The site on this target, an HPt domain-containing protein from Gammaproteobacteria, posed a problem of mixed chemistry. Its helices presented leucine, isoleucine and methionine side chains among charged and polar ones, so a binder had to cover a greasy surface while accommodating groups that ordinarily face water.

The target sequence was: MRTFDLTAALGDRANQPEISRLLVAQLMTSNNEDTRKLRRAQEREQTQELNELAHRLAGMASLIHAHAVERACHQLEIACGESSVRKLADAVDDLVTALGELQCELHDWMTMTAPQGTAKS

The starting design, a 63-residue minibinder, was: SALEIREAQLKGAVYAVKYEISSNENSEDKSLNTATLIKLFKEILVDVKAKLKATSAAVKAAN

Here is the predicted structure of the unmutated complex.
Amino acid sequence: MRTFDLTAALGDRANQPEISRLLVAQLMTSNNEDTRKLRRAQEREQTQELNELAHRLAGMASLIHAHAVERACHQLEIACGESSVRKLADAVDDLVTALGELQCELHDWMTMTAPQGTAKS
Amino acid sequence: SALEIREAQLKGAVYAVKYEISSNENSEDKSLNTATLIKLFKEILVDVKAKLKATSAAVKAAN
């Protein structure tokens, strides 16, 4: 199955390719920023920040039916409630992996749907 | 319950969409694309809030 569903978020607006491309570009930008925030919070042992990031990312993943990302976010939230640095690190790594896979799918979607001028980016 | 899980998901989605609106409103990039994204996320927010309201009512009725 696809790793995301734009119609879930956009409804009939998904039929407008420029709207869909704007959303996907914003998701790719936000995911890159959030990956950096996750690694920074992990390095600084900011468990409350990790939990907040996981909660927000789960919300966005649910909106676009990015189920693997959503599950990884929930596991990170659970790990934030535990005392194990290793379990927390493993949960962050799993979420970053799921985000990377989503990022690849979003990129492929952008390439496949690009009008002539944007395919070169 | 499944309804309570769905309600939590929708609350998270409201928060996430509000975050995107705020991030774009605070952006130094004032292009037409940024304005269109803000409008788009505001429309999505209305849809998600409506789903949340309906789901919250269903949770209350089931309890």
């Amino acid at each position: 199955m696809r790793t995301f569903d734009l119609t879930a978020a956009l409804g009939d607006r998904a039929n407008q390719p420029e709207i869909s491309r704007l959303l996907v570009a914003q998701l790719m930008t936000s995911n890159n920023e959030d990956t950096r925030k996750l690694r920074r919070a992990q390095e600084r042992e900011q468990t409350q920040e990790l939990n907040e990031l996981a909660h927000r990312l789960a919300g966005m993943a649910s909106l676009i039916h990015a189920h693997a990302v959503e599950r990884a976010c929930h596991q990170l939230e659970i790990a934030c409630g535990e005392s194990s640095v290793r379990k927390l690190a493993d949960a962050v790594d799993d979420l970053v992996t799921a985000l990377g896979e989503l990022q690849c799918e979003l990129h492929d979607w952008m390439t496949m749907t690009a009008p002539q001028g944007t395919a070169k980016s | 319950s499944a309804l309570e899980i769905r309600e939590a998901q929708l609350k998270g989605a409201v928060y996430a969409v509000k975050y995107e609106i705020s991030s774009n409103e605070n952006s130094e990039d004032k292009s037409l694309n940024t304005a269109t994204l803000i409008k788009l996320f505001k429309e999505i927010l209305v849809d998600v809030k409506a789903k949340l309201k309906a789901t919250s009512a269903a949770v209350k009725a089931a309890n």

All structures and effects on binding described here were computed, and none was measured. The binder met the site with two helices. The first lay against the target's Arg56, Gly59 and Met60, while the second covered Leu22, Leu23 and their neighbours and formed salt bridges with Arg13. Each step was made on the current lead, the best design up to that point, and compared with it.

The first step combined Tyr15Met and Val17Tyr. The binder's Tyr15 had rested on the target's Arg56, and Val17 had only grazed Leu63. The predicted hold on the target was much looser, and the starting design stayed in place. Met15 lay against the target's His55 and Tyr17 against Leu63, while the binder's Ala16 lost Arg56 and its Ile44 lost Leu63. Removing one ring and adding another may have unsettled the helix, but neither swap could be blamed individually.

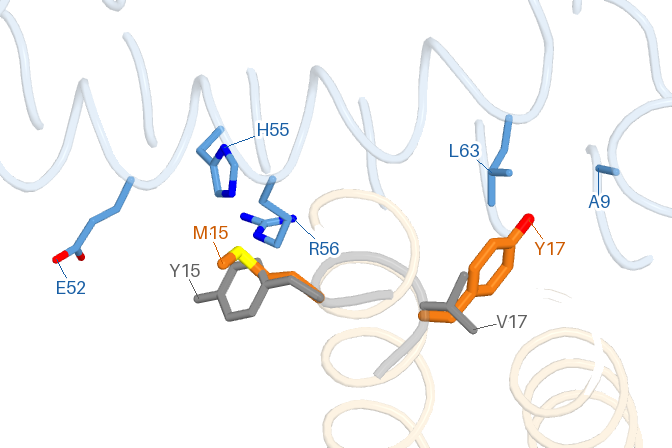
Tyr15Met and Val17Tyr are shown near the target's His55, Arg56 and Leu63, with old side chains gray, new ones orange and target residues blue. Dashes in these pictures mark polar contacts in a single prediction; a bond that most other predictions lack is treated as absent in the text.

Next came Tyr19Arg, replacing a tyrosine that hydrogen-bonded to the target's Lys37 and packed on Arg56. With this swap, affinity was expected to decrease, and it was not kept. The arginine formed a salt bridge with the target's Asp34 but also sat close to Lys37, and the binder's Ala16 lost touch with Arg56. Repulsion between like charges and the loss of the ring's packing probably outweighed the new ion pair.

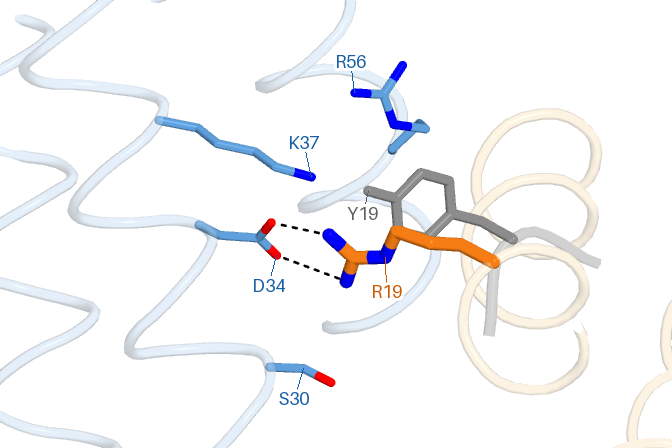
Tyr19Arg is shown with the target's Asp34, Lys37 and Arg56.

On the second helix, Phe41Tyr was paired with Asp47Met. Phe41 had packed on the target's Leu23 and Gln26, and Asp47 had made a salt bridge with Arg13. With both swaps present, the modelled hold loosened, so the pair was dropped. Tyr41 kept the same partners, whereas Met47 traded the salt bridge for contact with the target's Ala9. The lost charge pairing was a plausible cause, although a hydroxyl near a leucine could also have carried a cost.

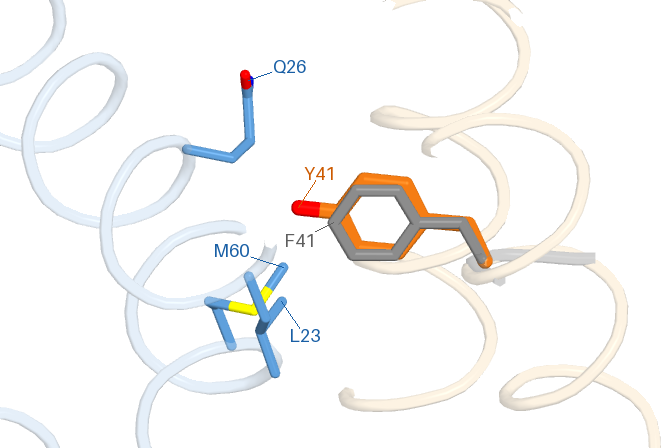
Phe41Tyr is shown with the target's Leu23, Gln26 and Met60.

Ala13Tyr enlarged a binder residue that had sat against the target's Gly59. The variant was predicted to bind much worse and was set aside. The tyrosine lay on the target's Ser62 and Leu63, but the binder's Gln9 lost its hydrogen bond to Glu70, Ala16 lost Arg56, and Ile44 lost Leu63. Glycine lets a neighbouring helix approach closely, and a rigid ring here probably pushed the binder out of position.

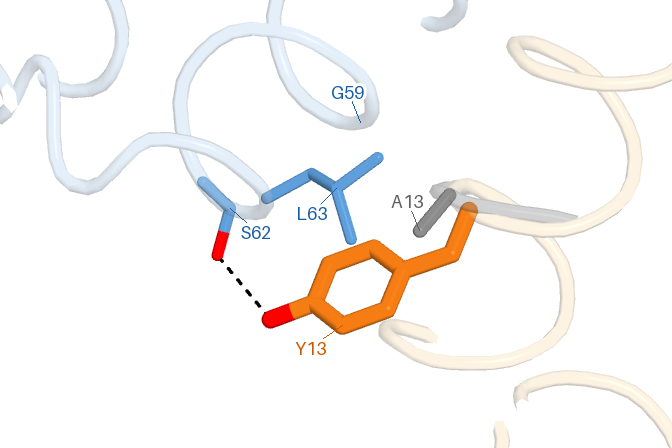
Ala13Tyr is shown with the target's Gly59, Ser62 and Leu63.

Asn24Tyr altered a residue that had made only glancing contact with the target's Gln26. The prediction flagged a loss of affinity, and asparagine was retained. Tyr24 both packed on Gln26 and hydrogen-bonded to it, while the binder's Asn33 slipped off the target's Leu22. These contacts did not clearly explain the decline.

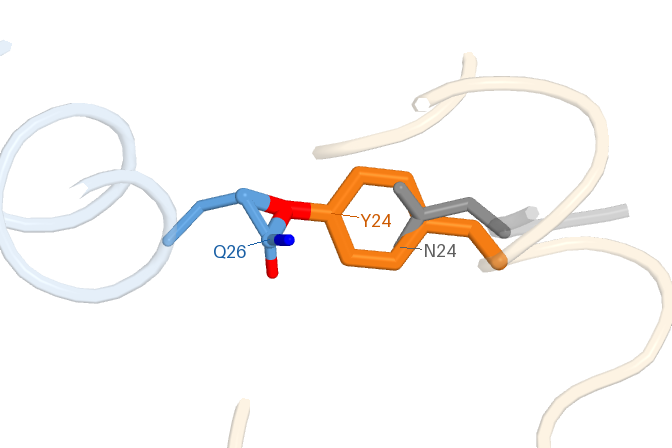
Asn24Tyr is shown beside the target's Gln26.

The following step joined Ala16Phe with Leu37Ala. The binder's Ala16 had touched the target's Arg56, Gly59 and Met60, and its Leu37 had covered Leu22 and Gln26. Together the swaps seemed to enhance predicted affinity, and this design became the current lead.

Phe16 reached the target's Leu27 and Leu63 while keeping Gly59 and Met60, and Ala37 touched only Gln26. The binder's Val17 settled on Leu63, and Leu40 gained Leu22 and Leu23. In exchange, its Glu20 lost a hydrogen bond to Gln26, Asn33 left Leu22, and Ile44 left Leu63. The ring plausibly filled hydrophobic space that alanine had left empty, though this step alone could not divide the credit between the swaps.

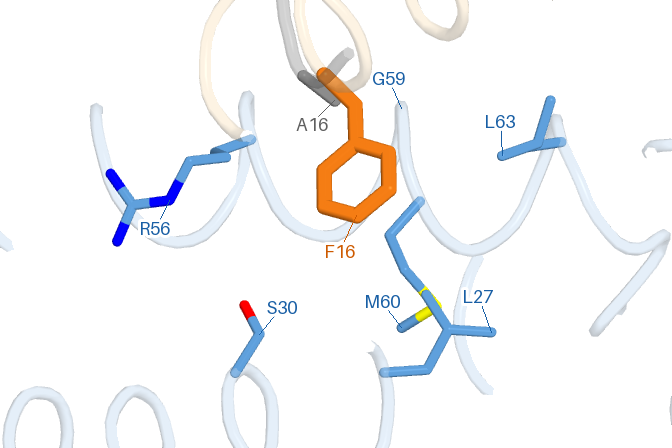
Ala16Phe is shown among the target's Leu27, Gly59, Met60 and Leu63.

Ala13Phe was then tried where the binder's alanine, in the new lead, touched the target's Leu63. The computed hold was far looser, and the swap was discarded. No reliable pose emerged, so there were no new contacts to interpret. Taken with Ala13Tyr, the result suggested that the ring itself fitted poorly, with or without a hydroxyl.

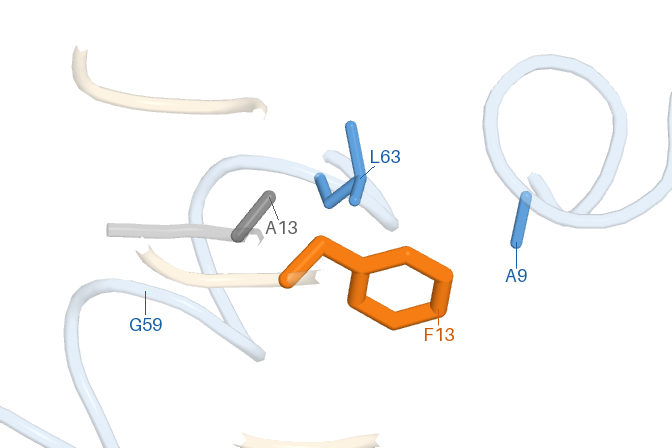
Ala13Phe is shown with the target's Ala9, Gly59 and Leu63.

Gln9Ser and Phe16Val were made together. Gln9 had hydrogen-bonded to the target's Glu70, and Phe16 had lain among Leu27, Gly59, Met60 and Leu63. Affinity was expected to fall sharply, and the current lead stood. The variant could not be placed on the target with confidence. Serine may have been too short to reach Glu70 and valine too small for the hydrophobic patch, and either could have accounted for the result.

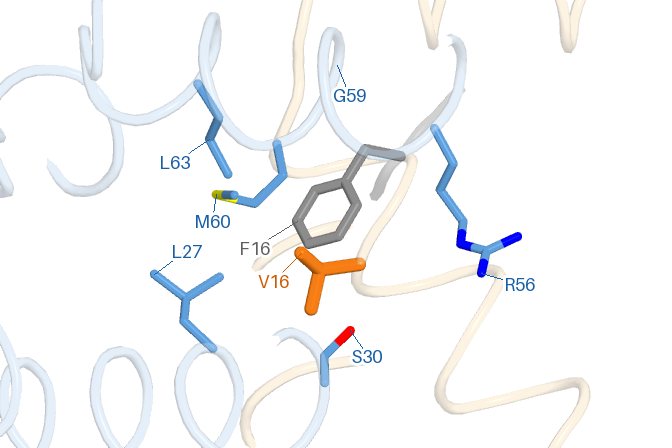
Phe16Val, with the variant laid onto the earlier design's pose, is shown near the target's Leu27, Met60 and Leu63.

Val17Ile added a carbon to a side chain that packed on the target's Leu63. With isoleucine present, the predicted hold stayed about the same, and valine was kept. Ile17 still lay on Leu63, and the binder's Tyr15 picked up contact with the target's Glu52. Either branched side chain apparently served here.

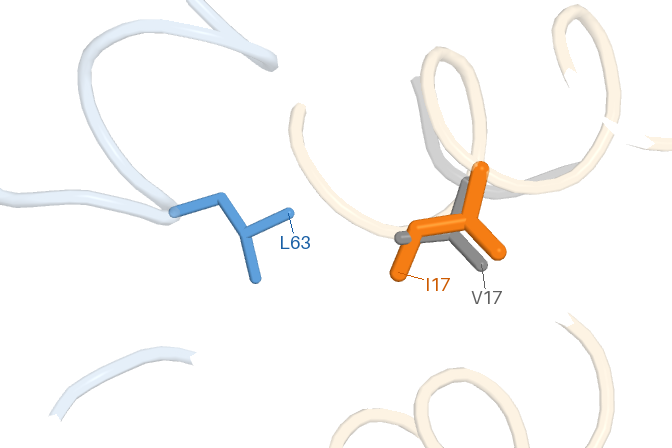
Val17Ile is shown against the target's Leu63.

Gln9Met changed, on its own, the binder's hydrogen-bond partner for the target's Glu70. This design was modelled as binding far worse and was not pursued. It gave no dependable pose. Methionine has roughly the reach of glutamine but cannot donate a hydrogen bond to a carboxylate, which suggested that the amide mattered and length alone was insufficient.

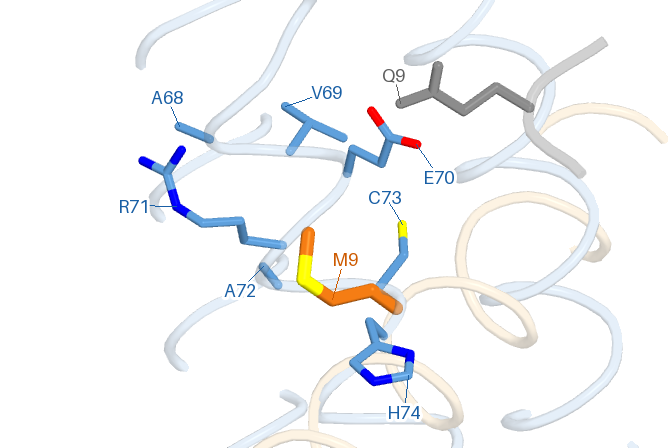
Gln9Met, with the variant laid onto the earlier design's pose, is shown near the target's Glu70 and its neighbours.

Ala13Glu returned to the binder alanine that touched the target's Leu63. The prediction flagged a gain in affinity, and the swap was carried into the current lead. Glu13 hydrogen-bonded to the target's Ser62 and packed on both Ser62 and Leu63. The binder's Ile44 regained Leu63 as Val17 let go of it. Unlike the aromatic rings tried here, a slender, flexible glutamate could probably lay its carbons along the leucine while turning its carboxylate toward the serine.

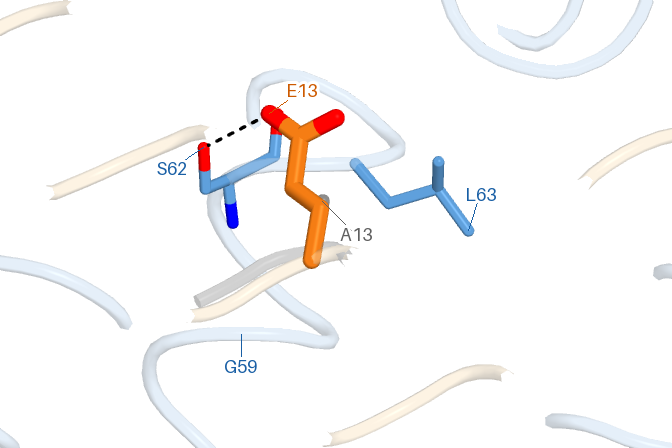
Ala13Glu is shown with the target's Gly59, Ser62 and Leu63.

Ile44Arg and Asp47Leu came as a pair. Ile44 had packed on the target's Leu10 and Leu63, and Asp47 had paired with Arg13. The swaps appeared to diminish predicted affinity greatly, and neither was kept. Arg44 hydrogen-bonded to the backbone of the target's Ala9 and touched Ala9 and Leu63, while Leu47 found no stable partner. The binder's Leu40 moved from Leu22 and Leu23 toward Leu10, and Phe41 lost Gln26. Putting a charge among leucines and removing a salt bridge could both have contributed.

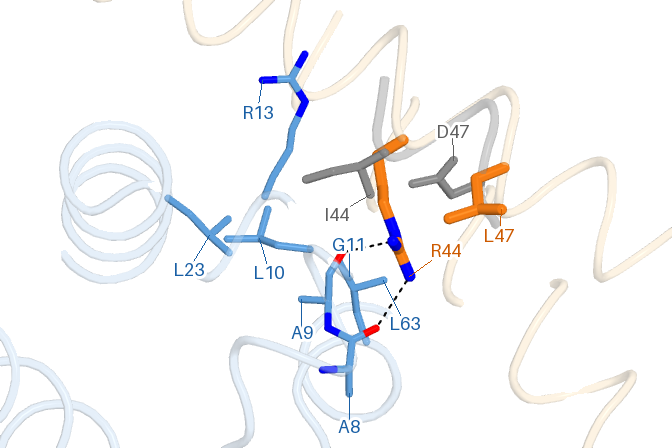
Ile44Arg and Asp47Leu are shown with the target's Ala9, Leu10, Arg13 and Leu63.

Leu40Arg replaced a residue nestled against the target's Ile19, Leu22 and Leu23. The modelled hold became much looser, so leucine stayed. Of those partners the arginine kept only Leu22. A hydrocarbon surface offers nothing to compensate a guanidinium group for shedding water, which probably explained the lost packing.

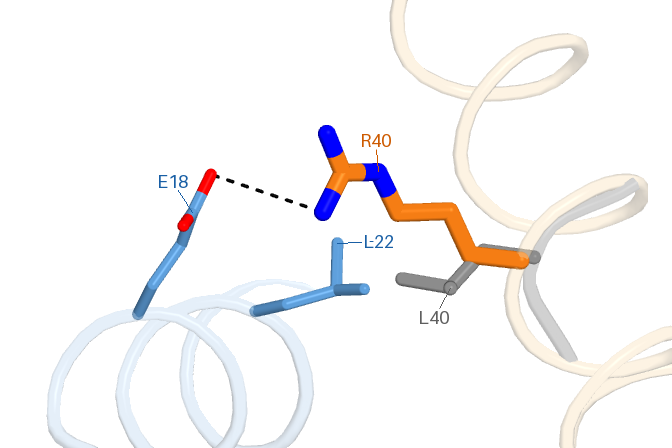
Leu40Arg, with the old binder laid onto the new pose, is shown near the target's Glu18 and Leu22.

Phe16Met exchanged the ring that contacted the target's Leu27, Gly59, Met60 and Leu63 for a flexible chain. Affinity was expected to stay roughly level, and phenylalanine remained. Met16 packed on the target's Arg56, Gly59 and Met60 and no longer reached the leucines. A sizeable nonpolar side chain thus seemed sufficient, without needing to be aromatic or to make identical contacts.

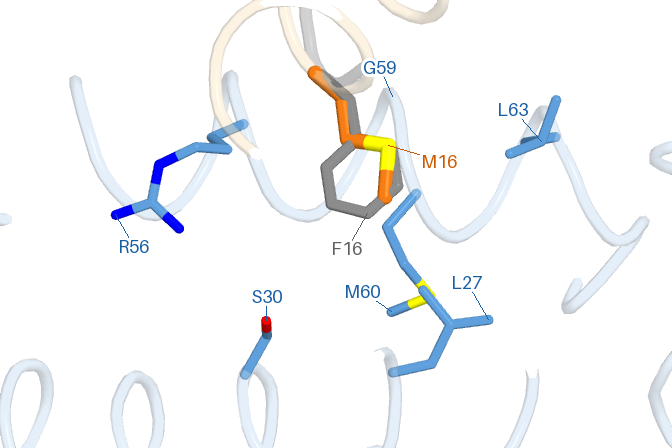
Phe16Met is shown among the target's Leu27, Arg56, Gly59, Met60 and Leu63.

Tyr19Phe removed the hydroxyl from the binder residue that hydrogen-bonded to the target's Lys37 and leaned on Arg56. Without that group the computed hold was essentially unchanged, and the current lead kept its tyrosine. Phe19 still packed on Arg56. The hydrogen bond therefore looked dispensable, so the earlier decline with Tyr19Arg more likely came from losing the ring or adding positive charge.

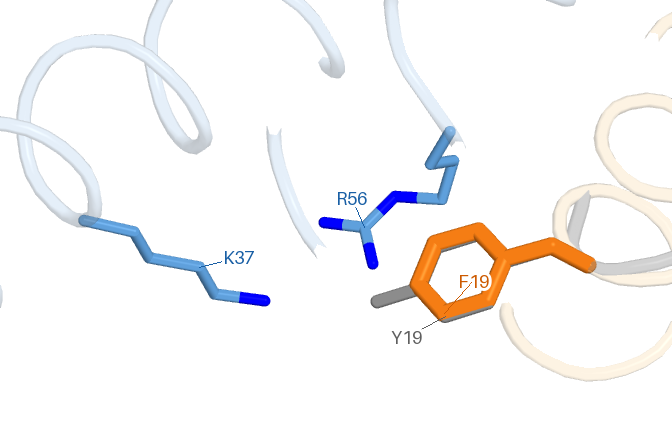
Tyr19Phe is shown with the target's Lys37 and Arg56.

Ala37Leu restored the starting residue where the binder's alanine touched the target's Gln26. The variant was predicted to bind about as well, and alanine was retained. Leu37 recovered contact with the target's Leu22, and the hydrogen bond to Gln26 passed from the binder's Asn24 to its Glu20. Since undoing Leu37Ala made so little difference, the earlier paired gain probably came mainly from Ala16Phe.

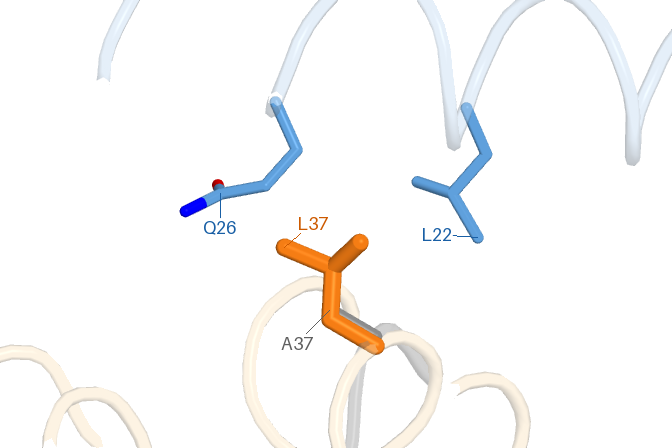
Ala37Leu is shown with the target's Leu22 and Gln26.

Thr36Asp put a charge on a binder residue that had packed on the target's Leu22. The prediction indicated little effect on affinity, and the swap was not adopted. Asp36 only brushed Leu22. This position probably lay near enough to the edge of the interface for the carboxylate to remain in water.

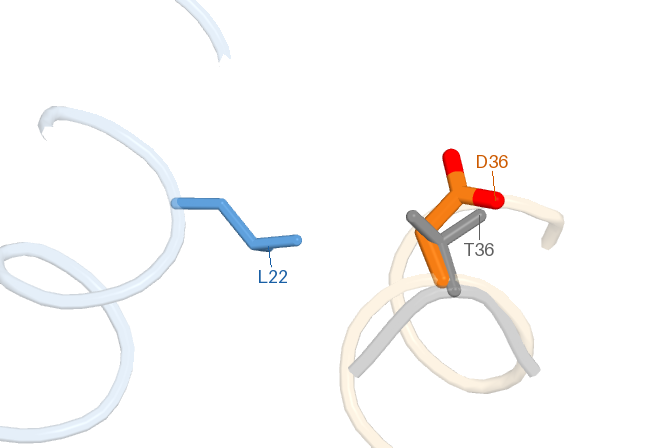
Thr36Asp is shown beside the target's Leu22.

The best design overall carried Ala13Glu, Ala16Phe and Leu37Ala. It was predicted to bind far better than the starting design, with a confidently modelled interface.

Its sequence was: SALEIREAQLKGEVYFVKYEISSNENSEDKSLNTATAIKLFKEILVDVKAKLKATSAAVKAAN

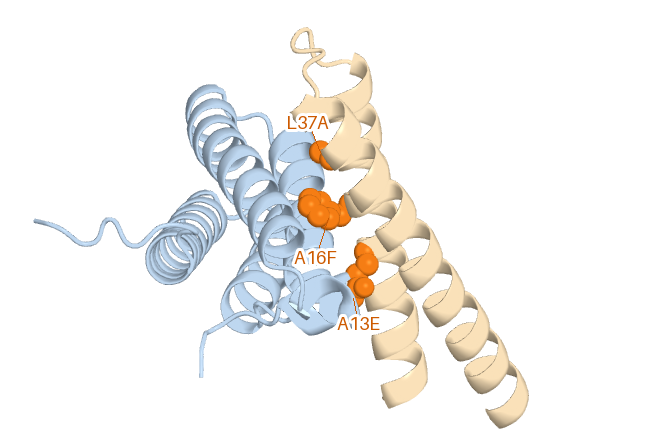
The whole final complex is shown with the target pale blue, the binder pale orange and the side chains that differ from the start as orange spheres.

On the binder's first helix, the predictions favored a large nonpolar side chain at position 16, either phenylalanine or methionine, over the target's Gly59 and Met60. They favored glutamate at binder position 13 for the target's Ser62 and Leu63, and glutamine at binder position 9 for Glu70. At binder position 19, they preferred an aromatic ring against the target's Arg56, with the hydroxyl optional.

On the second helix, they favored leucine at binder position 40 against the target's Ile19, Leu22 and Leu23. They also supported keeping the binder's Tyr15, Phe41, Ile44 and Asp47, although these were changed only in paired swaps. The binder's Glu43 shared the target's Arg13 with Asp47 but was never varied. Binder positions 17, 36 and 37 tolerated the modest single swaps tried, leaving some room for variation. The clearest things to avoid, by these predictions, were aromatic rings at binder position 13, arginine at 19 or 40, tyrosine at 24, and a nonpolar replacement for the binder's Gln9.